# Designing a nanobody against a putative acetyltransferase

The target was a putative acetyltransferase from Boseongicola, possibly a single domain of it: MNDVSIRAAESKDADAIRAVINAAYAVWSVTLPDLPNVASGVAEDIAAGRVWIATEREVTIGCLIGSVVLGRWHLANIAVAPDHGRRGVGQALMAFAVAQATMSGVDEMALATHRKMRGVIAFYKRLGWEVSGEDGNKVMMRRGIER

The starting nanobody, numbered sequentially rather than by an antibody scheme: QVQLQESGGGLVMTGGSLRLSCAVSGRSLLTYSIAWFRQAPGKEREFVSGMFWSADATYSADSVKDRFTISRDKTKNTVYLQMNSLKPEDTAVYYCAAIDLLRRPGPRNPSSYYYWGQGTQVTVSS

Computed backbone of the complex, before any changes:
């Protein structure tokens, strides 16, 4: 059965969240030396209420980091454990992010990602995101919110 | 295809309580929101309360947020609406509906929803 649940992260979840993020980005950390430390700041983000986790049977298998920034819902990170064979965890986290953005009253979501993460960009495009700008290796994307 | 069936409506006195149920079947609900709407005689269908299937996050109309609570039981594929402190103006046919948030992100707008139950009547009398 599909037993995935999404909840707000608590301070006790920080190590599991770092592990998921590091595992999800492991292939790119070898090939993209200009990638920032993608797991930094997790404890601060949890304390600020910006982090949610996807769990299955109490095991953290994904996370979402985001908040309203400058009038848009900024998706700072979405990560899914690579060894988890369950279909749709990334989609479930994105659906939740869309819902959070809608309830926040903003008209738009925004993110930035690395231009060489082509599979990640393709994933966002399938889910209604479009490229809004580029700056070096940074690709900015946006998604409109229909109320 | 998603199928929804409401139950638990009935006649209740002002100040009373009812719990509505919405059984959902047909496909995975990972990206879905399930919501309750209501329609009083002569009025348009209006949003009442909804929740995301995969999260403990709910949203409700201001008029009911202090009196109605939405919840779900994933093992039974069922969403509940607990209605307390009922008033005559709560009299309506109550519908549950399902929306895939990735395709239609407007969870409070009835025109965004493709899948609807048949409705259950709630009547609140003095």
């Amino acid at each position: 059965m599909n037993d995935v649940s999404i909840r707000a992260a608590e301070s006790k979840d920080a190590d599991a969240i770092r592990a998921v993020i590091n595992a999800a980005y492991a292939v790119w950390s070898v090939t993209l030396p200009d990638l920032p430390n993608v797991a930094s700041g997790v404890a601060e983000d949890i304390a600020a209420g910006r982090v949610w986790i996807a769990t299955e049977r109490e095991v953290t298998i994904g996370c979402l980091i985001g908040s309203v920034v400058l009038g848009r819902w900024h998706l700072a990170n979405i990560a899914v454990a690579p060894d988890h064979g369950r279909r749709g965890v990334g989609q479930a986290l994105m659906a939740f992010a869309v819902a959070q953005a809608t309830m926040s009253g903003v008209d738009e979501m925004a993110l930035a990602t690395h231009r060489k993460m082509r599979g990640v960009i393709a994933f966002y495009k399938r889910l209604g995101w479009e490229v809004s700008g580029e700056d070096g290796n940074k690709v900015m994307m946006r998604r409109g919110i229909e109320r | 295809q998603v199928q929804l069936q409401e139950s638990g409506g009935g006649l209740v006195m002002t100040g009373g309580s009812l719990r509505l149920s919405c059984a959902v079947s047909g496909r995975s609900l990972l990206t879905y929101s399930i919501a309750w709407f209501r329609q009083a005689p002569g009025k348009e269908r209006e949003f009442v309360s909804g929740m995301f299937w995969s999260a403990d996050a709910t949203y409700s109309a201001d008029s009911v947020k202090d009196r109605f609570t939405i919840s779900r039981d994933k093992t039974k594929n069922t969403v509940y609406l607990q209605m307390n402190s009922l008033k005559p103006e709560d009299t309506a046919v109550y519908y549950c509906a399902a929306i895939d948030l990735l395709r239609r992100p407007g969870p409070r707008n009835p025109s965004s929803y493709y899948y609807w139950g048949q409705g259950t009547q709630v009547t609140v009398s003095s």

All structures here were modeled, and every effect on binding is a prediction drawn from them, not a measurement.

## CDR2 and CDR3 on the target helix

Variant F52Y/L102I gave a loss in predicted affinity against the starting design, the initial baseline. The binder's Phe52, in CDR2, had rested on the target's helical Phe96, Ala99 and Met103. Its Leu102, in CDR3, had lain against target Gln91, Met94, Ala95 and Leu127, with a backbone hydrogen bond to Arg143. The variant had no reliable pose, and either the added hydroxyl or isoleucine's branching near the backbone could have disturbed these largely nonpolar contacts.

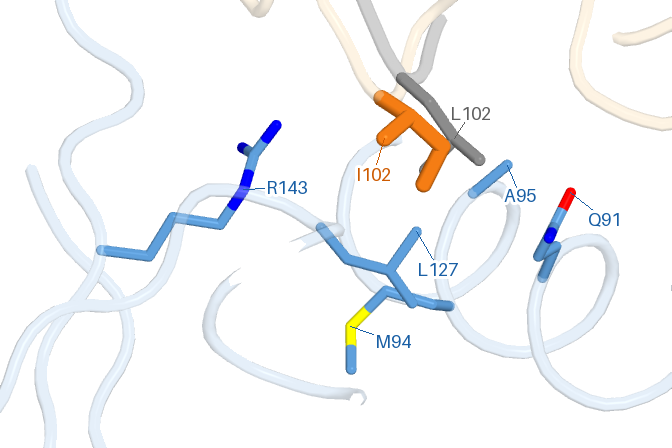
L102I beside target Gln91, Met94, Ala95, Leu127 and Arg143, with the old side chain gray, the new one orange and target residues blue. Dashes in these pictures mark polar contacts in a single prediction; some don't hold up in repeat predictions, and the text doesn't count them.

The binder bearing A55G/L102F was predicted to stick less well than the baseline. Its Ala55, in CDR2, had touched target Ile6 and Phe96. Glycine removed that methyl group and made the loop more flexible, while phenylalanine put a broad ring in leucine's place. No dependable complex emerged to distinguish these possible costs.

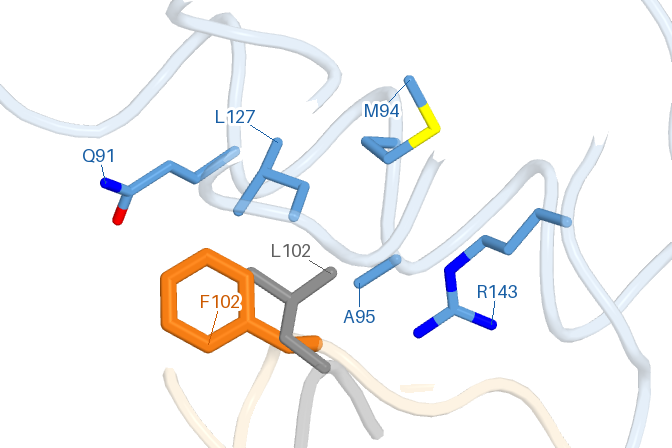
L102F laid onto the earlier pose, near target Gln91, Met94, Ala95, Leu127 and Arg143.

The F52Y/L102Y variant reduced predicted binding. Its placement was uncertain, but tyrosine would have brought polar hydroxyls to both hydrophobic patches, and extra bulk beside target Met94 and Ala95. The baseline kept Phe52 and Leu102.

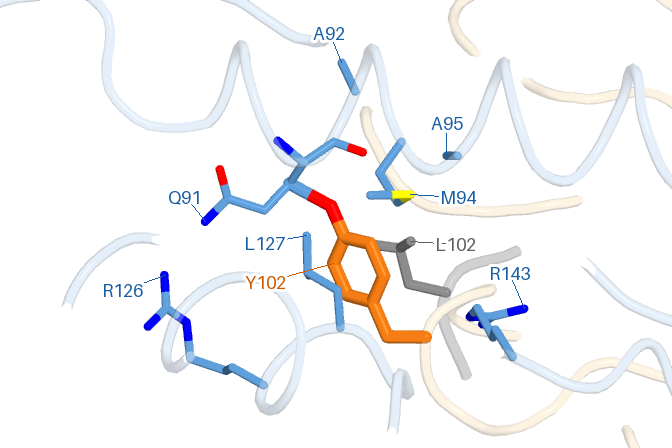
L102Y among target residues including Met94, Ala95, Arg126, Leu127 and Arg143.

## The helix and its neighboring strand and loops

With S54N/G106Q present, the binder's predicted hold loosened. Binder Ser54 had formed a backbone-to-backbone hydrogen bond with Ile6 in a target strand, and Gly106 in CDR3 had done likewise with the loop residue Glu146. Such bonds depend on main-chain geometry, which either new amide side chain might have upset. The model offered no trustworthy pose to check this.

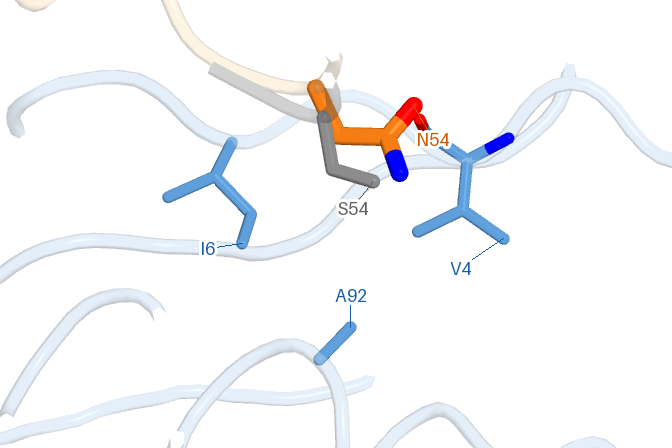
S54N near target Val4, Ile6 and Ala92.

Variant T31S showed a drop in predicted affinity. The binder's Thr31, in CDR1, had nestled against target Gln91 and Ala95, and the serine variant could not be placed with confidence. Serine keeps threonine's hydroxyl but lacks its methyl, so that small nonpolar contact probably mattered in this baseline.

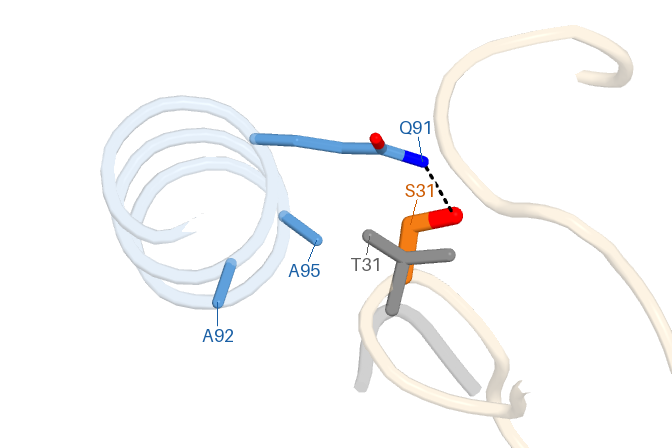
T31S beside target Gln91, Ala92 and Ala95.

The binder carrying F52R was expected to bind more weakly than the baseline. Arginine replaced the ring that had covered target Phe96, Ala99 and Met103, and no convincing pose remained. Burying a charge without a partner is costly, which plausibly explained this single edit's effect.

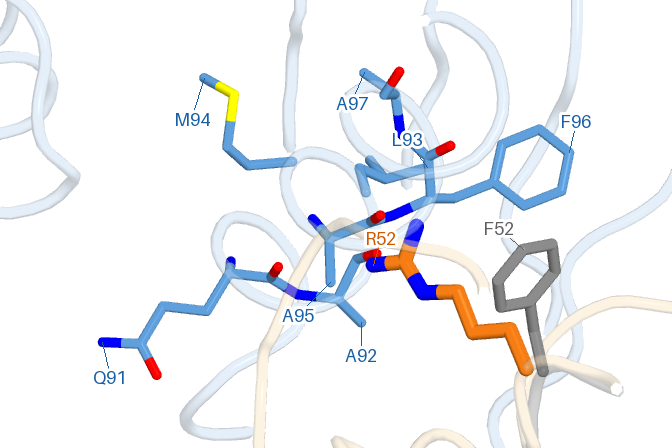
F52R laid onto the earlier pose, near target residues including Ala92, Ala95 and Phe96.

The L30Y/S54H variant lowered computed binding. Binder Leu30, in CDR1, had leaned on target Gly88 and Ala92, while Ser54 had bonded to the Ile6 backbone. Both edits introduced rigid rings with polar atoms. Either may have fitted poorly, though the new contacts were left undetermined.

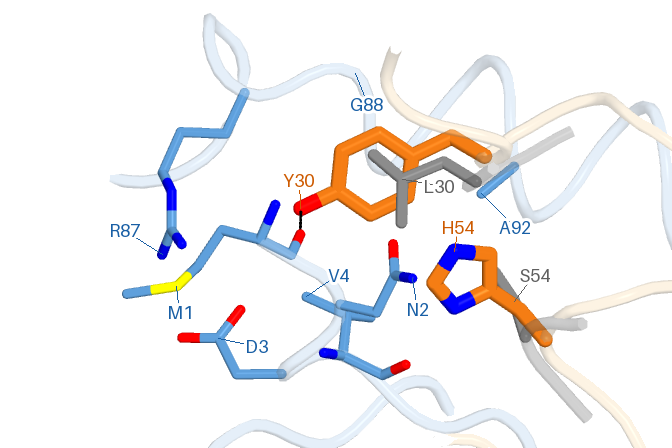
L30Y/S54H near target residues including Met1, Val4, Gly88 and Ala92.

With A57S in place, the modeled hold tightened, and this variant became the baseline. The binder's Ala57, in CDR2, had pressed against target Phe96, whereas serine only grazed Phe96 and Gln100. A hydroxyl might suit this boundary between nonpolar and polar surface, but the contacts did not explain the gain.

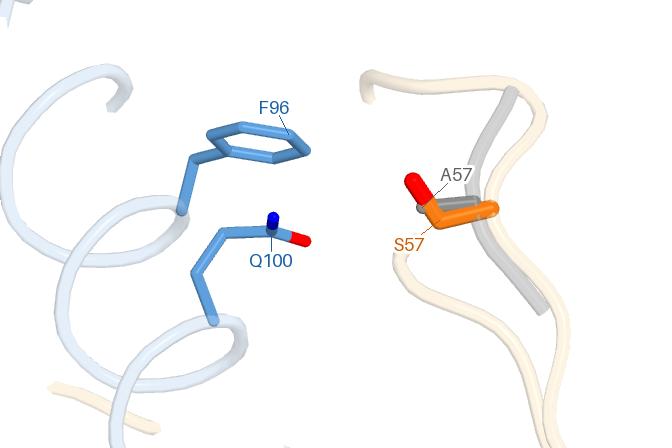
A57S beside target Phe96 and Gln100.

Variant L30I/T31S brought a loss in predicted affinity. In the new baseline, binder Leu30 had sat against target Val4, with Thr31 still on Gln91 and Ala95. The variant had no well-defined pose. Since T31S alone had already been unfavorable, the result said little about isoleucine at position 30.

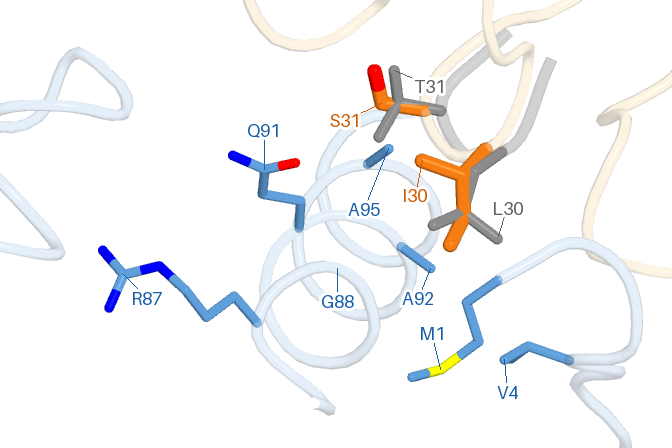
L30I/T31S near target residues including Met1, Val4, Gly88, Gln91 and Ala95.

The binder bearing L30I/S54L/G106H was predicted to stick better than the baseline, and all three edits were carried forward. Its Ile30 reached target Met1 and Gly88 instead of Val4. Leu54 kept the backbone bond to Ile6 and added side-chain packing on Val4 and Ile6, suggesting that this strand suited an aliphatic group better than the asparagine or histidine tried earlier.

In CDR3, His106 lay against target Thr102 and Arg147, where glycine had bonded to Glu146. The binder's Pro105 also gained contact with Val98, while its Leu102 lost Gln91. No one edit could be credited.

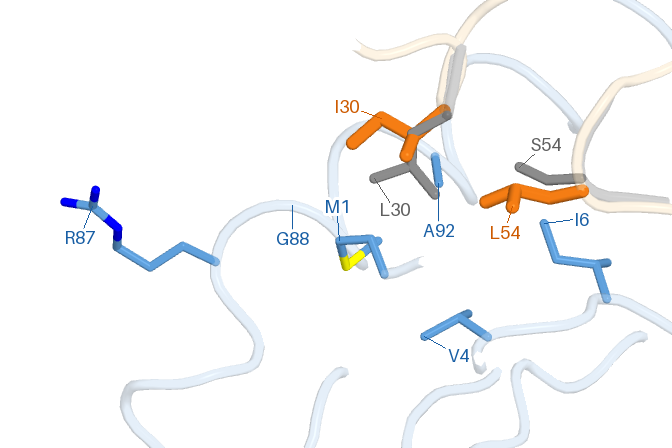
S54L and L30I near target residues including Met1, Val4, Ile6 and Gly88.

## The surfaces around target Met94 and Phe96

The L102R/S111D variant sharply reduced predicted binding. Binder Leu102 had covered target Met94 and Ala95 and bonded through its backbone to Arg143, whereas Ser111 in CDR3 had made no lasting contact. No credible pose was found. A positive charge on a nonpolar patch near Arg143 seemed the likelier problem, although Asp111 could have altered the loop.

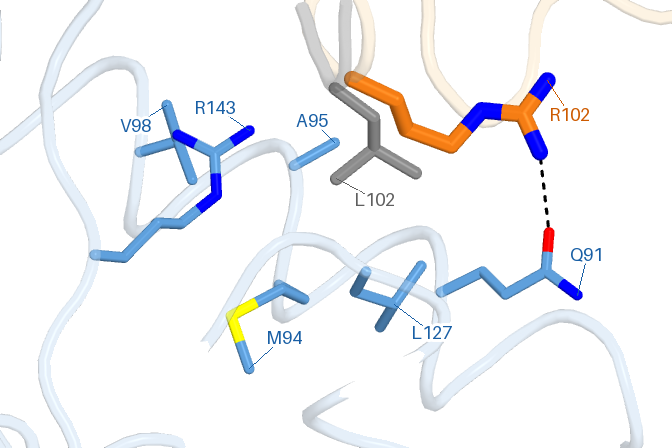
L102R near target residues including Met94, Ala95, Val98 and Arg143.

With A55D/R103N present, the computed hold loosened greatly. The binder's Ala55 had rested on target Phe96, and its Arg103, in CDR3, had only brushed Glu146. Aspartate would have pushed a charge toward an aromatic face, while asparagine removed any attraction to Glu146. Both explanations remained conjecture without a settled pose.

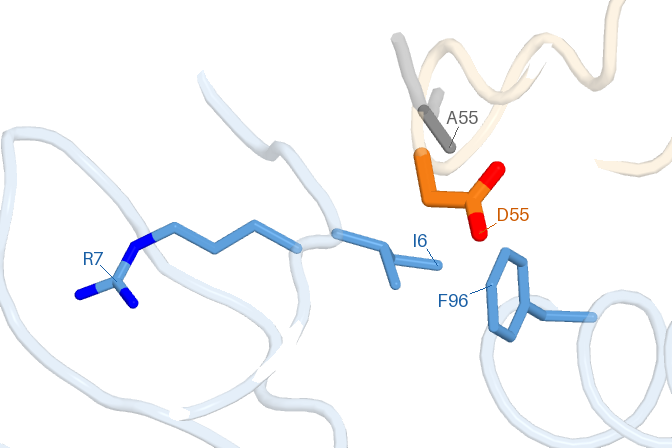
A55D laid onto the earlier pose, near target Ile6, Arg7 and Phe96.

Variant I30L/L102E produced a large loss in predicted affinity and could not be positioned reliably. It reverted the binder's Ile30, which had touched target Met1 and Gly88, and put a carboxylate at the Met94 and Ala95 patch. Both charges tried at binder position 102 had now accompanied steep losses, suggesting a need for nonpolar packing even with target Arg143 nearby.

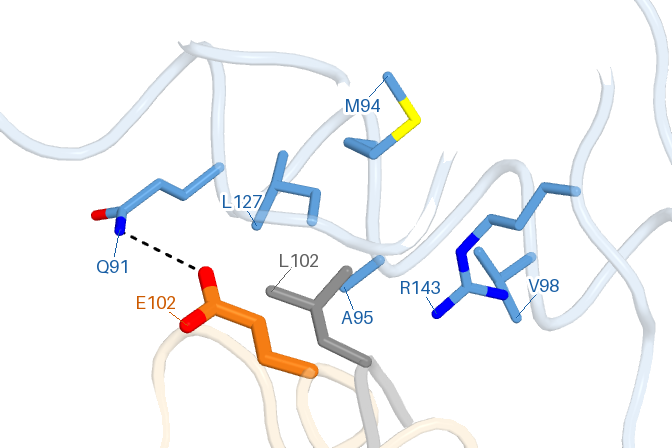
L102E near target residues including Met94, Ala95, Leu127 and Arg143.

## The helix face and the target's C-terminal loop

The binder carrying T31S/F52M/P107I was predicted to stick far better than the baseline, and replaced it. Its Met52 lay along target Ala92, Ala95 and Phe96, where phenylalanine had covered Phe96, Ala99 and Met103. A flexible nonpolar chain may have followed the helix more closely. Ser31 kept only faint contact with Gln91 and Ala95, and Ile107 in CDR3 skimmed Ala99, where proline had skimmed target Thr102.

Elsewhere, binder Ile30 gained Gln91, framework Lys74 gained Asn2, and Asp56 formed a backbone bond with Ile6. Leu54 lost its packing on Val4 and Ile6, and Pro105 its bond to target Thr102. The gain belonged to the combination, which showed that T31S, previously unfavorable, could be accommodated with different neighbors.

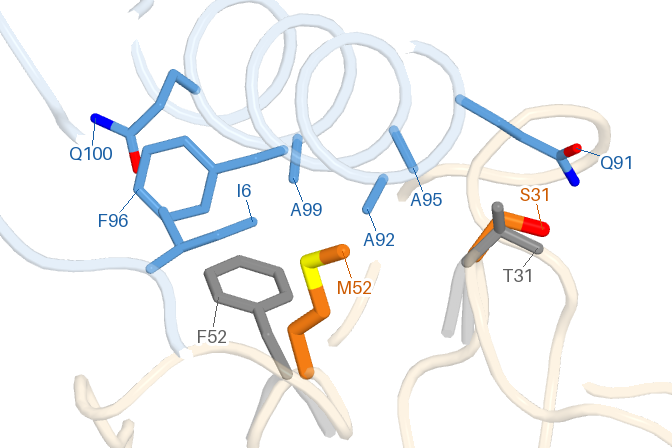
F52M and T31S near target residues including Gln91, Ala92, Ala95 and Phe96.

The L101Y/H106F variant greatly reduced expected binding and left the pose unresolved. In CDR3, Leu101 had contacted target Ala99, while His106 had lain against target Thr102 and Arg147 and hydrogen-bonded to the Glu146 backbone. Tyrosine may have crowded the helix, and phenylalanine could not supply histidine's side-chain bond. Their effects were not separated.

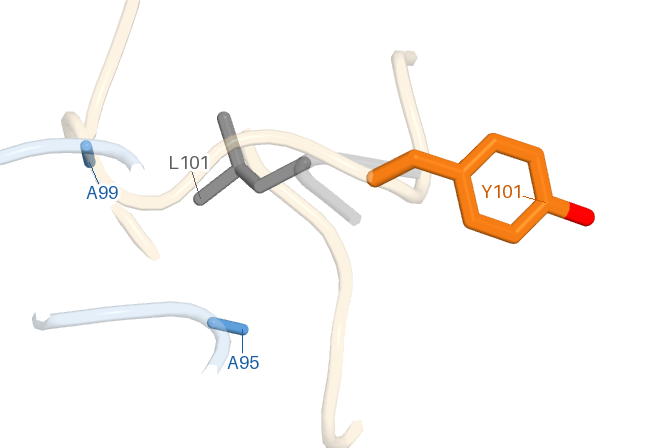
L101Y laid onto the earlier pose, beside target Ala95 and Ala99.

With S33A/L101P present, the predicted hold tightened, and both edits entered the baseline. Binder position 33, in CDR1, made no steady contact before or after. Pro101 met target Val98, where leucine had met Ala99, and its ring may have usefully restrained CDR3. Met52 exchanged Ala92 for Ala99 and Leu54 regained Val4 and Ile6, while Ile30 lost Gln91 and Pro105 lost Val98. The contacts suggested a resettled interface without singling out either edit.

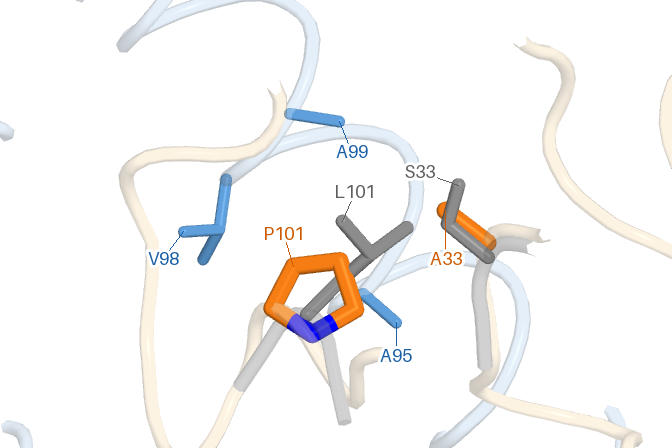
L101P and S33A with target Ala95, Val98 and Ala99.

Variant H106G/R108A gave a gain in predicted affinity and was kept. The binder's His106 had packed against target Glu146 and Arg147 and bonded to their backbones, whereas the restored glycine only lightly touched them and Thr102. Ala108, in CDR3, settled onto target Met103, which arginine had scarcely reached, perhaps because a small uncharged group could approach more closely.

In CDR2, Ala55 gained contact with Ile6 as Leu54 lost its packing there, Ser57 closed onto Phe96, and Tyr59 hydrogen-bonded to Gln100. Histidine's bonds were evidently dispensable in this combination.

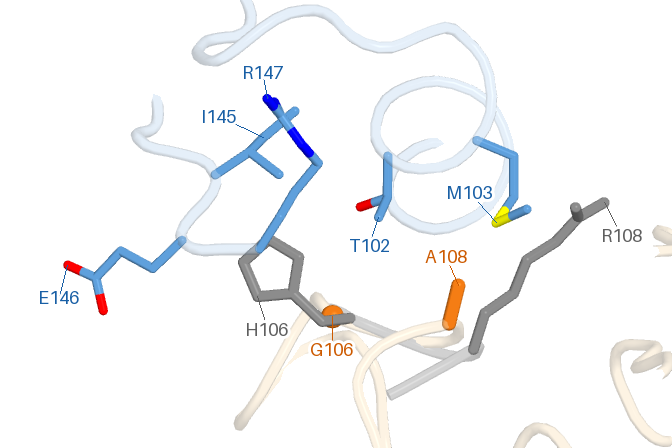
H106G/R108A near target Thr102, Met103, Ile145, Glu146 and Arg147.

## The assembled interface

That last variant was the best overall, with a confidently modeled interface and far stronger predicted binding than the start. It carried L30I/T31S/S33A/F52M/S54L/A57S/L101P/P107I/R108A.

Its sequence was: QVQLQESGGGLVMTGGSLRLSCAVSGRSLISYAIAWFRQAPGKEREFVSGMMWLADSTYSADSVKDRFTISRDKTKNTVYLQMNSLKPEDTAVYYCAAIDPLRRPGIANPSSYYYWGQGTQVTVSS

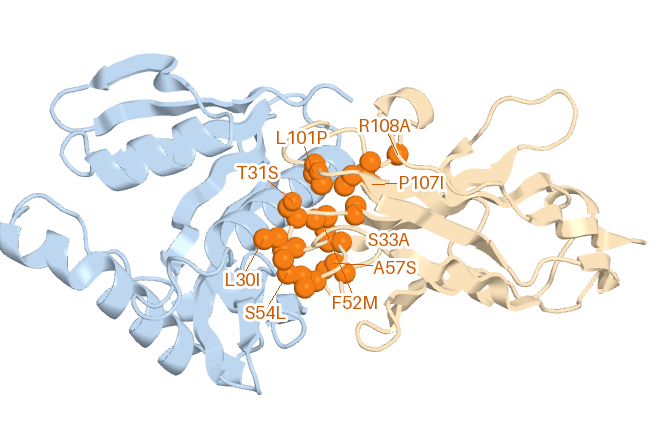
The whole final complex, with the target pale blue, the binder pale orange and side chains that differ from the start as orange spheres.

## What this target wants from a binder

The predictions favored nonpolar coverage of the target helix from Gln91 to Met103, mostly by aliphatic side chains. Binder Met52 covered Ala95, Phe96 and Ala99, while Leu102 covered Gln91, Met94 and Ala95 and bonded through its backbone to Arg143. Compact Pro101 met Val98, and Ile107 and Ala108 met Met103. Small residues at binder positions 55 and 57 bordered Phe96, with Tyr59 supplying a hydrogen bond to Gln100.

On one flank, the models favored backbone bonds from binder Leu54 and Asp56 to target Ile6, supported by Leu54 on Val4, Ile30 on Met1, and Lys74 bonding to Asn2, Val4 and Ser5. On the other, binder Pro105 bonded to target Thr102 and lay against Ile145 and Glu146, while Asn109 bonded to the Arg147 backbone. Position 106 needed no side chain in that setting.

The predictions argued against charge at binder positions 52, 55 and 102, tyrosine at 30, 52 or 101, asparagine or histidine at 54, and any tested replacement of Ala55 or Leu102. Of these, only F52R was tried alone, so the rest remained inferences from combined edits. Above all, the models favored keeping the backbone bonds and fitting uncharged side chains of modest size against the helix.